# Side-chain substitutions in a nanobody against PqqA binding protein

The target is PqqA binding protein from Pseudomonadota.

Target sequence: MNSINDCQGELIPSIARHFRFQWEEAQQAYVLLYPEGMVKLNGSAGEILSCCNGSSTVDEIIDTLEKRYPEAGGLSGDIKEFLGVAHGKQWLQFD

Starting nanobody, numbered sequentially along the chain: QVQLQESGGGLVQAGGSLRLSCAASGTYFRMSDMGWYRQAPGKQREWVAGIDFQGSTEYADFVKGRFTISRDNAKNTVFLQMNSLKPEDTAVYYCNRDRNDTYWRPIPWGKGTQVTVSS

Computed backbone of the complex, before any changes:
């Protein structure tokens, strides 16, 4: 996936194997750990990545987050933009 | 494409109040952390306040207690309620992604809205 517009709803994202996604109590934030360091994630990045479990499609992730944040509504573009950026950073793999 | 339009600035006397608005056009606002910034002539743009996508807020030390940031996701709008204004608050105010939101595509800065506080 080389651009945000390529993030199709049927793809299944998962955390790329050289990252570990976890909650970091000292940071009070989700993080991505890798051999040479750590990425501290903001709240929305953490929420989206917590749904990237290797089983849910992008469409299912959108549905989940829209239900979780019903006031937000219309999250499809936001989530697909994030997933494209995360894929470009090699945080995610897609099946 | 997301575009930002700031409004609500003006001339007020010290001790007065203003409410700034930032309208975002586009579909990506609701999952963004948003912030207000200001830039006085000859100075660097500085962070003023931030609000995350869930509504949690954070403020710079120089404005805490006087300003309140808020958001209305249905209208894609961020607000800055400014009370007890001081002459040193005189600046052009801008909205953008919060300083901690570094993962998303950059949003071009808007024109800003001028706030002028007279003594």
């Amino acid at each position: 996936m080389n651009s945000i517009n390529d993030c199709q709803g049927e793809l299944i994202p998962s955390i790329a194997r050289h990252f570990r996604f976890q909650w970091e109590e000292a940071q009070q934030a989700y993080v991505l750990l890798y051999p040479e360091g750590m990425v501290k994630l903001n709240g929305s990045a953490g929420e989206i990545l917590s749904c990237c479990n290797g089983s849910s499609t992008v469409d299912e992730i959108i549905d989940t987050l829209e239900k979780r944040y019903p006031e937000a509504g219309g999250l499809s573009g936001d989530i697909k933009e994030f997933l494209g950026v995360a894929h470009g950073k090699q945080w995610l793999q897609f099946d | 494409q997301v575009q930002l339009q700031e409004s609500g600035g003006g001339l007020v006397q010290a001790g007065g109040s203003l409410r700034l608005s930032c309208a975002a056009s586009g579909t990506y606002f609701r999952m963004s952390d948003m912030g207000w910034y200001r830039q006085a002539p000859g100075k660097q743009r500085e962070w003023v306040a931030g609000i995350d996508f869930q509504g949690s807020t954070e403020y710079a030390d120089f404005v805490k207690g006087r300003f309140t940031i808020s958001r209305d996701n249905a209208k894609n709008t961020v607000f800055l309620q400014m009370n007890s204004l001081k002459p040193e608050d005189t600046a052009v105010y801008y909205c953008n992604r919060d300083r901690n939101d570094t993962y998303w595509r950059p949003i071009p800065w808007g024109k800003g809205t001028q706030v002028t506080v007279s003594s």

Every structure and every effect on binding described here comes from computation rather than experiment.

## CDR contacts near target D78, E81 and Y69

The first variant, F29L/R97Q, is computed to be strongly unfavorable relative to the starting design. Binder F29 in CDR1 only grazes target D78, while R97 in CDR3 forms a salt bridge with target E81. Glutamine lacks the charge for that bridge, but the variant has no reliable pose, and neither substitution can be blamed alone.

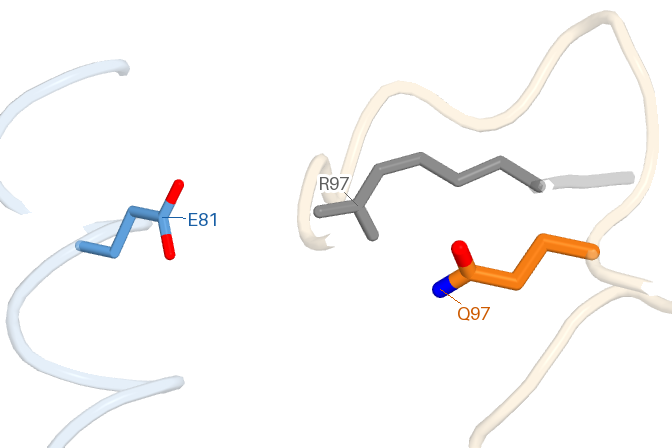
R97Q near target E81, with the old side chain in gray, the new one in orange and target residues in blue. Here and below, any dashes link polar atoms that lie close in one sampled model; the text counts only contacts that most of the models share.

F53Q, in CDR2, is also computed to be strongly unfavorable. Binder F53 lies against target G43, S44 and Y69, and with glutamine the model cannot place the nanobody confidently. A flat, nonpolar ring probably covers this surface better than a flexible amide.

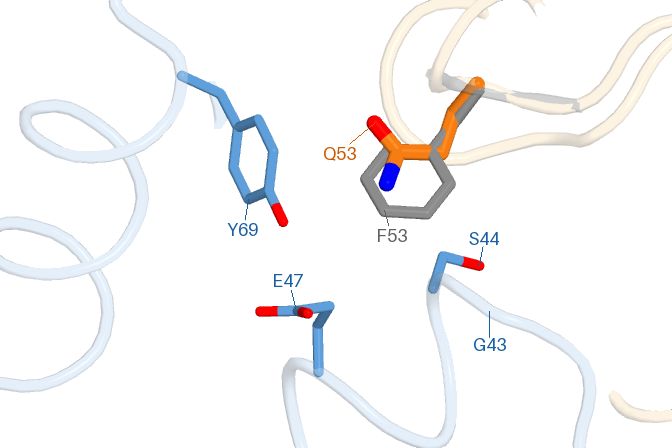
F53Q laid onto the earlier design's pose, with target G43, S44, E47 and Y69.

For F29H/R97G, the computed effect is again strongly unfavorable. Histidine makes the binder's ring at 29 more polar, glycine removes the side chain that pairs with target E81, and no dependable pose emerges. Losing R97 is a plausible shared cause with the first variant, although F29 changes both times.

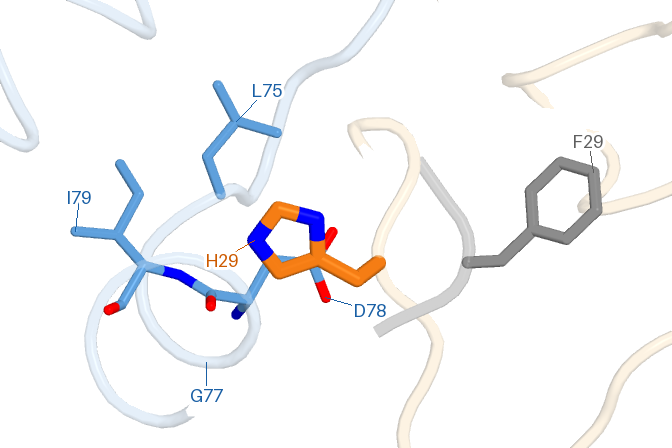
F29H laid onto the earlier design's pose, with target L75, G77, D78 and I79.

The CDR3 pair D101N/W104V is computed to be unfavorable. Binder D101 has only a slight contact with target N42, whereas W104 rests against target D78, E81 and F82. Valine is probably too small to replace the indole, but the pose is uncertain and the two effects cannot be separated. The starting design remains the best so far.

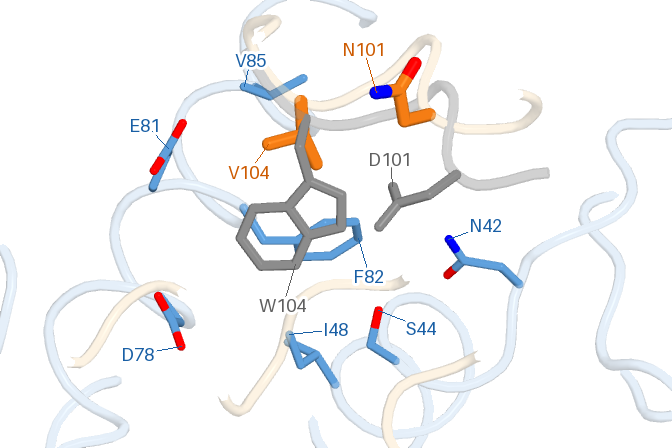
D101N/W104V, with target N42, S44, I48, D78, E81 and F82.

## The target loops around A72 and N42

R30I, in CDR1, is computed to be about neutral and is not kept. Binder R30 touches target A72 and hydrogen-bonds to its backbone, while its own backbone bonds to target D78. Isoleucine gives up these bonds for nonpolar contact with target A72 and L75, apparently an even trade.

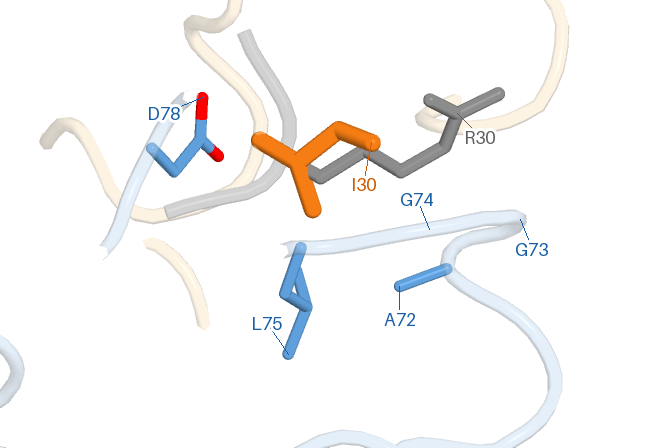
R30I, with target A72, G73, G74, L75 and D78.

D33E/Y103N is computed to be favorable and becomes the best design so far. In CDR1, binder D33 hydrogen-bonds to target N42; the longer E33 lies along N42 and reaches the backbone of target G43. In CDR3, N103 keeps the tyrosine's bond to the target K40 backbone and its contacts with L41, A45 and W91, and adds a bond to the N42 backbone.

Binder D101 and W104 gain hydrogen bonds to target N42 and S44 respectively, while binder W104 and R105 lose contacts with target E81. The richer polar network may explain the gain, which belongs to the pair.

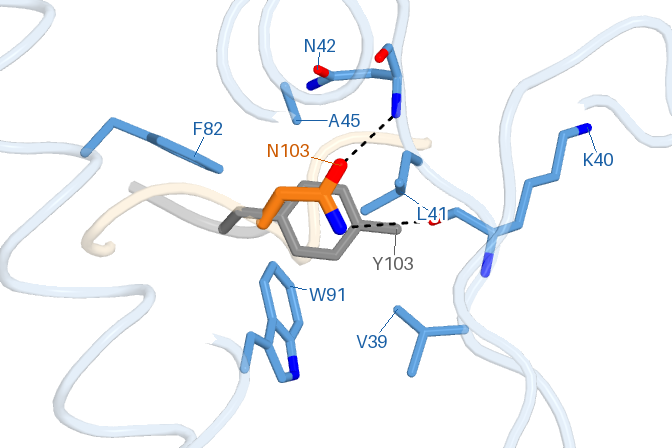
Y103N, with target K40, L41, N42, A45, F82 and W91.

On this new background, D101R is computed to be strongly unfavorable and is dropped. Binder D101 now hydrogen-bonds to target N42, and arginine leaves no trustworthy pose. A long, positive side chain probably cannot stand in for a short hydrogen-bond acceptor here.

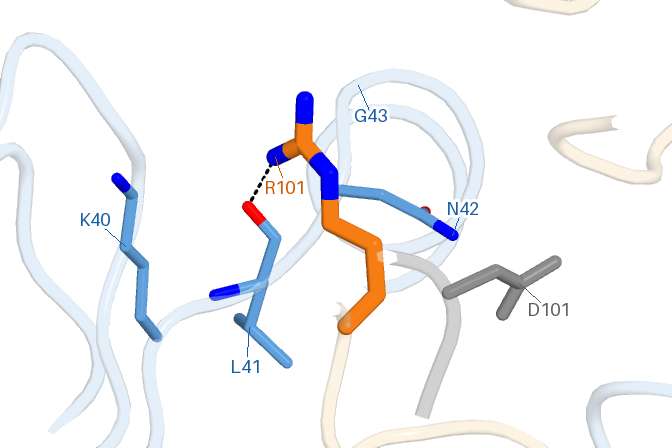
D101R, with target K40, L41, N42 and G43.

The computed effect of R30N is strongly favorable, making it the best design so far. In the preceding model, binder R30 offers only its backbone bond to target D78. Asparagine keeps that, touches target A72 and hydrogen-bonds to the backbones of A72 and G74. A short amide seems well matched to this glycine-rich loop, whose main chain is accessible.

Further bonds join binder framework residue N73 to the target A72 backbone, binder E33 to the target S44 backbone, and binder W104 to target N42. The salt bridge from binder R97 to target E81 disappears, so it is evidently dispensable in this design.

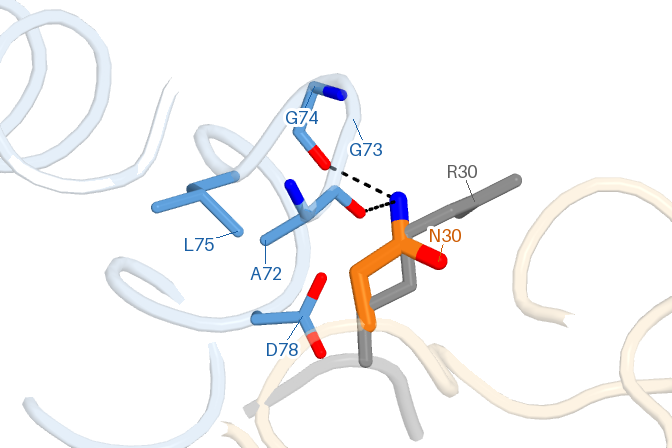
R30N, with target A72, G73, G74, L75 and D78.

N103Y restores the original tyrosine and is computed to be strongly unfavorable, so N103 stays. The ring adds contact with target F82 but loses the bond to the target N42 backbone. Neighboring binder W104 regains contact with target E81 and loses its bonds to N42 and S44. This single substitution suggests that the compact asparagine matters both for its own bonding and for how the tryptophan sits.

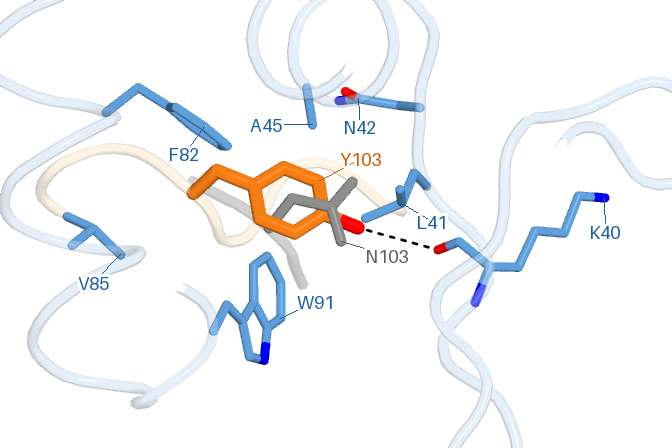
N103Y, with target K40, L41, N42, A45, F82 and W91.

N30Y/R105N is computed to be strongly unfavorable and is set aside. Binder Y30 leans against target A72 and L75 without any of the asparagine's hydrogen bonds. In CDR3, R105 has by now formed a salt bridge with target E81, whereas N105 only brushes E81 and V85. Binder N73 and N103 also lose their bonds to target A72 and K40. Either substitution could be responsible.

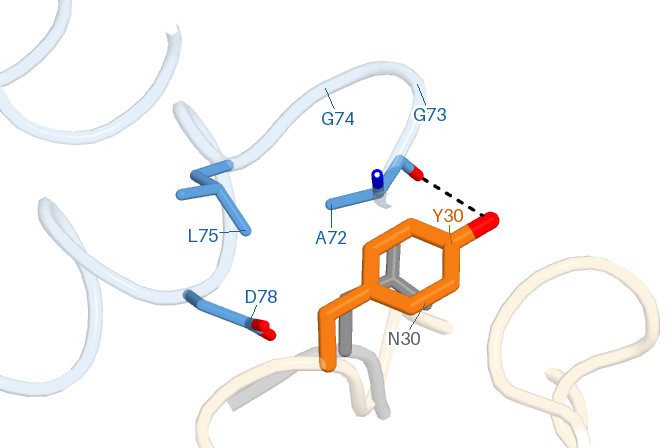
N30Y, with target A72, G73, G74, L75 and D78.

## CDR1 against the target helices

With M31F/T102D the computed change is favorable, and both substitutions enter the best design so far. Binder M31 sits among target S44, I48, L75, D78 and I79, with backbone bonds to S44 and D78. Phenylalanine preserves all of this and reaches target Y69, plausibly filling the largely hydrophobic pocket more completely. In CDR3, T102 hardly meets target K89, while D102 bonds to it through the binder backbone and places a complementary charge nearby. Their separate contributions are unknown.

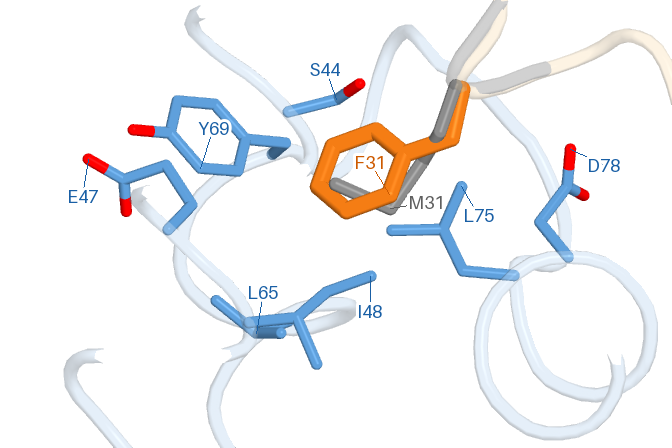
M31F, with target S44, E47, I48, L65, Y69 and L75.

N30S is computed to be strongly unfavorable and is not retained. Serine keeps the bonds to the target A72 backbone and D78 but loses the G74 bond and the close fit against A72. Binder W104 also loses its bond to target N42 and its packing against S44. Being small and polar appears insufficient: the amide can bridge backbone groups that the shorter hydroxyl does not.

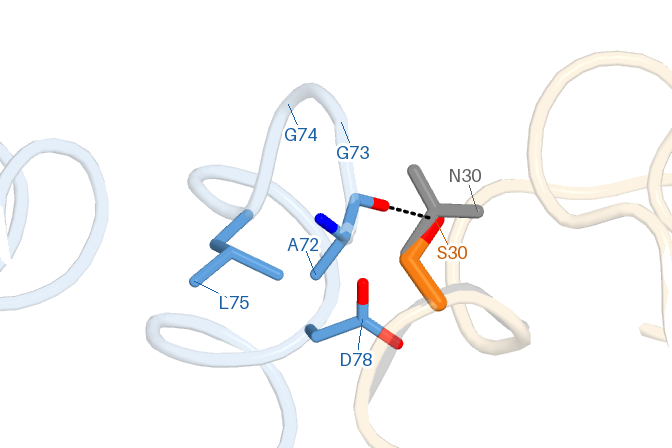
N30S, with target A72, G73, G74, L75 and D78.

For N30R/D102H, the result is computed to be strongly unfavorable, leaving the best design so far unchanged. Binder R30 rests on target A72 and G73 without the asparagine's hydrogen bonds, and H102 retains only a glancing contact with target K89. Binder E33 and N73 lose their bonds to the target S44 and A72 backbones. This agrees with the earlier preference for N30, though H102 may share the cost.

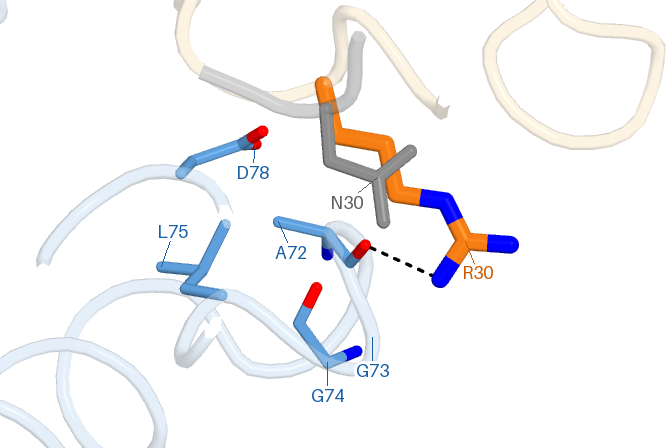
N30R, with target A72, G73, G74, L75 and D78.

F31Q/S32E is computed to be strongly unfavorable and is discarded. Binder Q31 makes no stable target contact, vacating the phenylalanine's pocket. Binder S32 scarcely reaches target D78, whereas E32 lies along target N42, G43 and S44 and hydrogen-bonds to G43 and S44. The pose shifts: binder T27 and F29 find new bonds, but Y28 leaves target G77, D78 and E81 for A72. The new polar contacts apparently cannot make up for the lost aromatic packing.

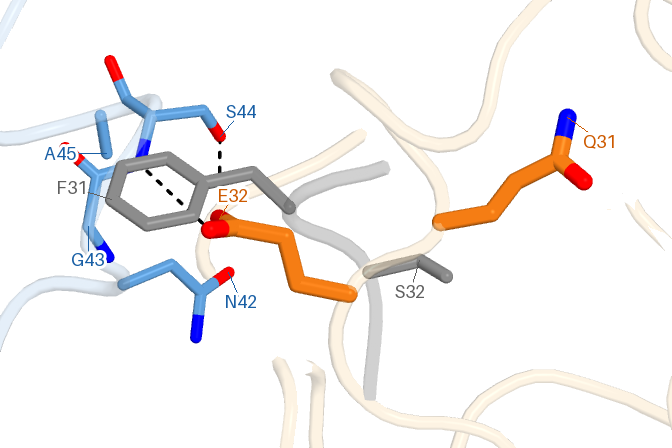
F31Q/S32E, with the old binder laid onto the new pose beside target N42, G43, S44 and A45.

## Binder position 28 and the CDR3 tip

Y28F/W104L is computed to be strongly unfavorable and is not adopted. In CDR1, F28 keeps the tyrosine's contacts with target G77, D78 and E81. Binder W104 hydrogen-bonds to target N42 and S44 and nestles against S44, I48, D78 and F82; leucine instead touches F82, K89 and W91. Binder E33 also loses its hold on target N42, G43 and S44. The contacts point toward position 104, without isolating it.

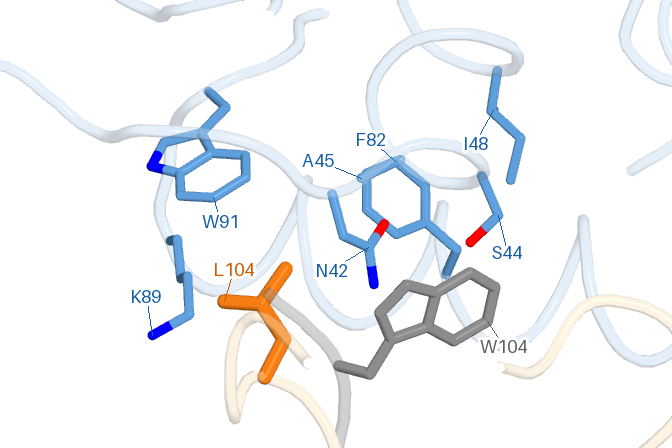
W104L in the Y28F/W104L variant, with target N42, S44, I48, F82, K89 and W91.

The computed effect of Y28M/N103S is strongly unfavorable, and neither substitution is kept. Of the tyrosine's target contacts, binder M28 retains only E81. Binder S103 still bonds to the target N42 backbone but loses K40, L41, A45 and W91, and binder D102 releases target K89. Both replacements cover less of the target, so both may contribute.

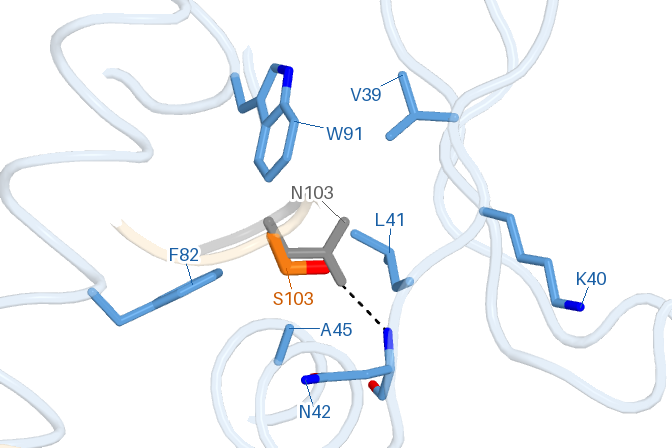
N103S, with target K40, L41, N42, A45, F82 and W91.

W104L alone is computed to be strongly unfavorable and is likewise dropped. Leucine again sits by target F82, K89 and W91, giving up the tryptophan's hydrogen bonds and its contacts with I48 and D78. Binder E33 loses its bonds to target G43 and S44, and binder D102 its bond to target K89. This substitution therefore suffices for a large predicted loss, probably because leucine lacks the indole's breadth and hydrogen-bonding ability.

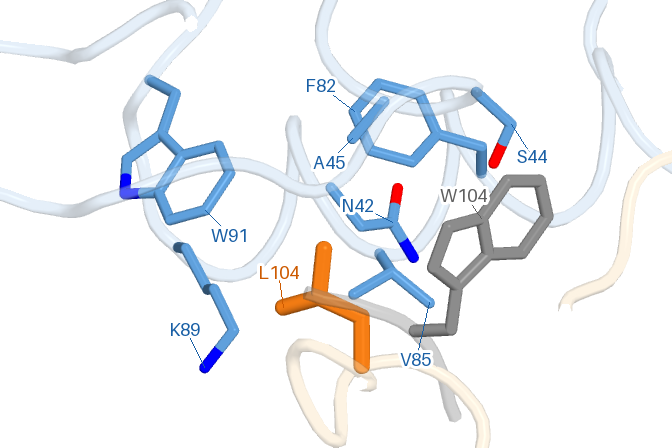
W104L alone, with target N42, S44, A45, F82, K89 and W91.

## What this target wants from a binder

The best design overall carries R30N/M31F/D33E/T102D/Y103N. Together these are computed to be strongly favorable relative to the start, and the interface is predicted with confidence.

Final nanobody: QVQLQESGGGLVQAGGSLRLSCAASGTYFNFSEMGWYRQAPGKQREWVAGIDFQGSTEYADFVKGRFTISRDNAKNTVFLQMNSLKPEDTAVYYCNRDRNDDNWRPIPWGKGTQVTVSS

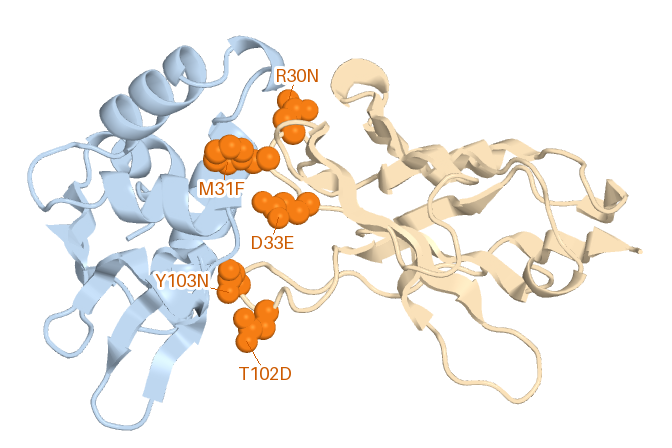
The final complex, with the target in pale blue, the binder in pale orange and the substituted side chains as orange spheres.

The predictions favor short amides where the target exposes loop backbone: binder N30 at target A72 and G74, and binder N103 at target K40 and N42. They favor aromatics against the helices, with binder F53 over target G43, S44 and Y69, and binder W104 between target S44, I48 and F82. Single substitutions support each of these choices, as they do keeping binder D101 beside target N42.

Support is less direct for binder F31 in the hydrophobic pocket, a ring at binder 28 over target G77 and D78, E33 at the target G43 and S44 backbone, D102 near target K89, and R105 opposite target E81, since these change only in pairs.

The predictions argue against serine or bulky residues at binder 30 and 103, glutamine in place of the rings at 31 and 53, arginine at 101, and aliphatic replacements for W104. Such changes often disturb neighboring contacts as well as their own.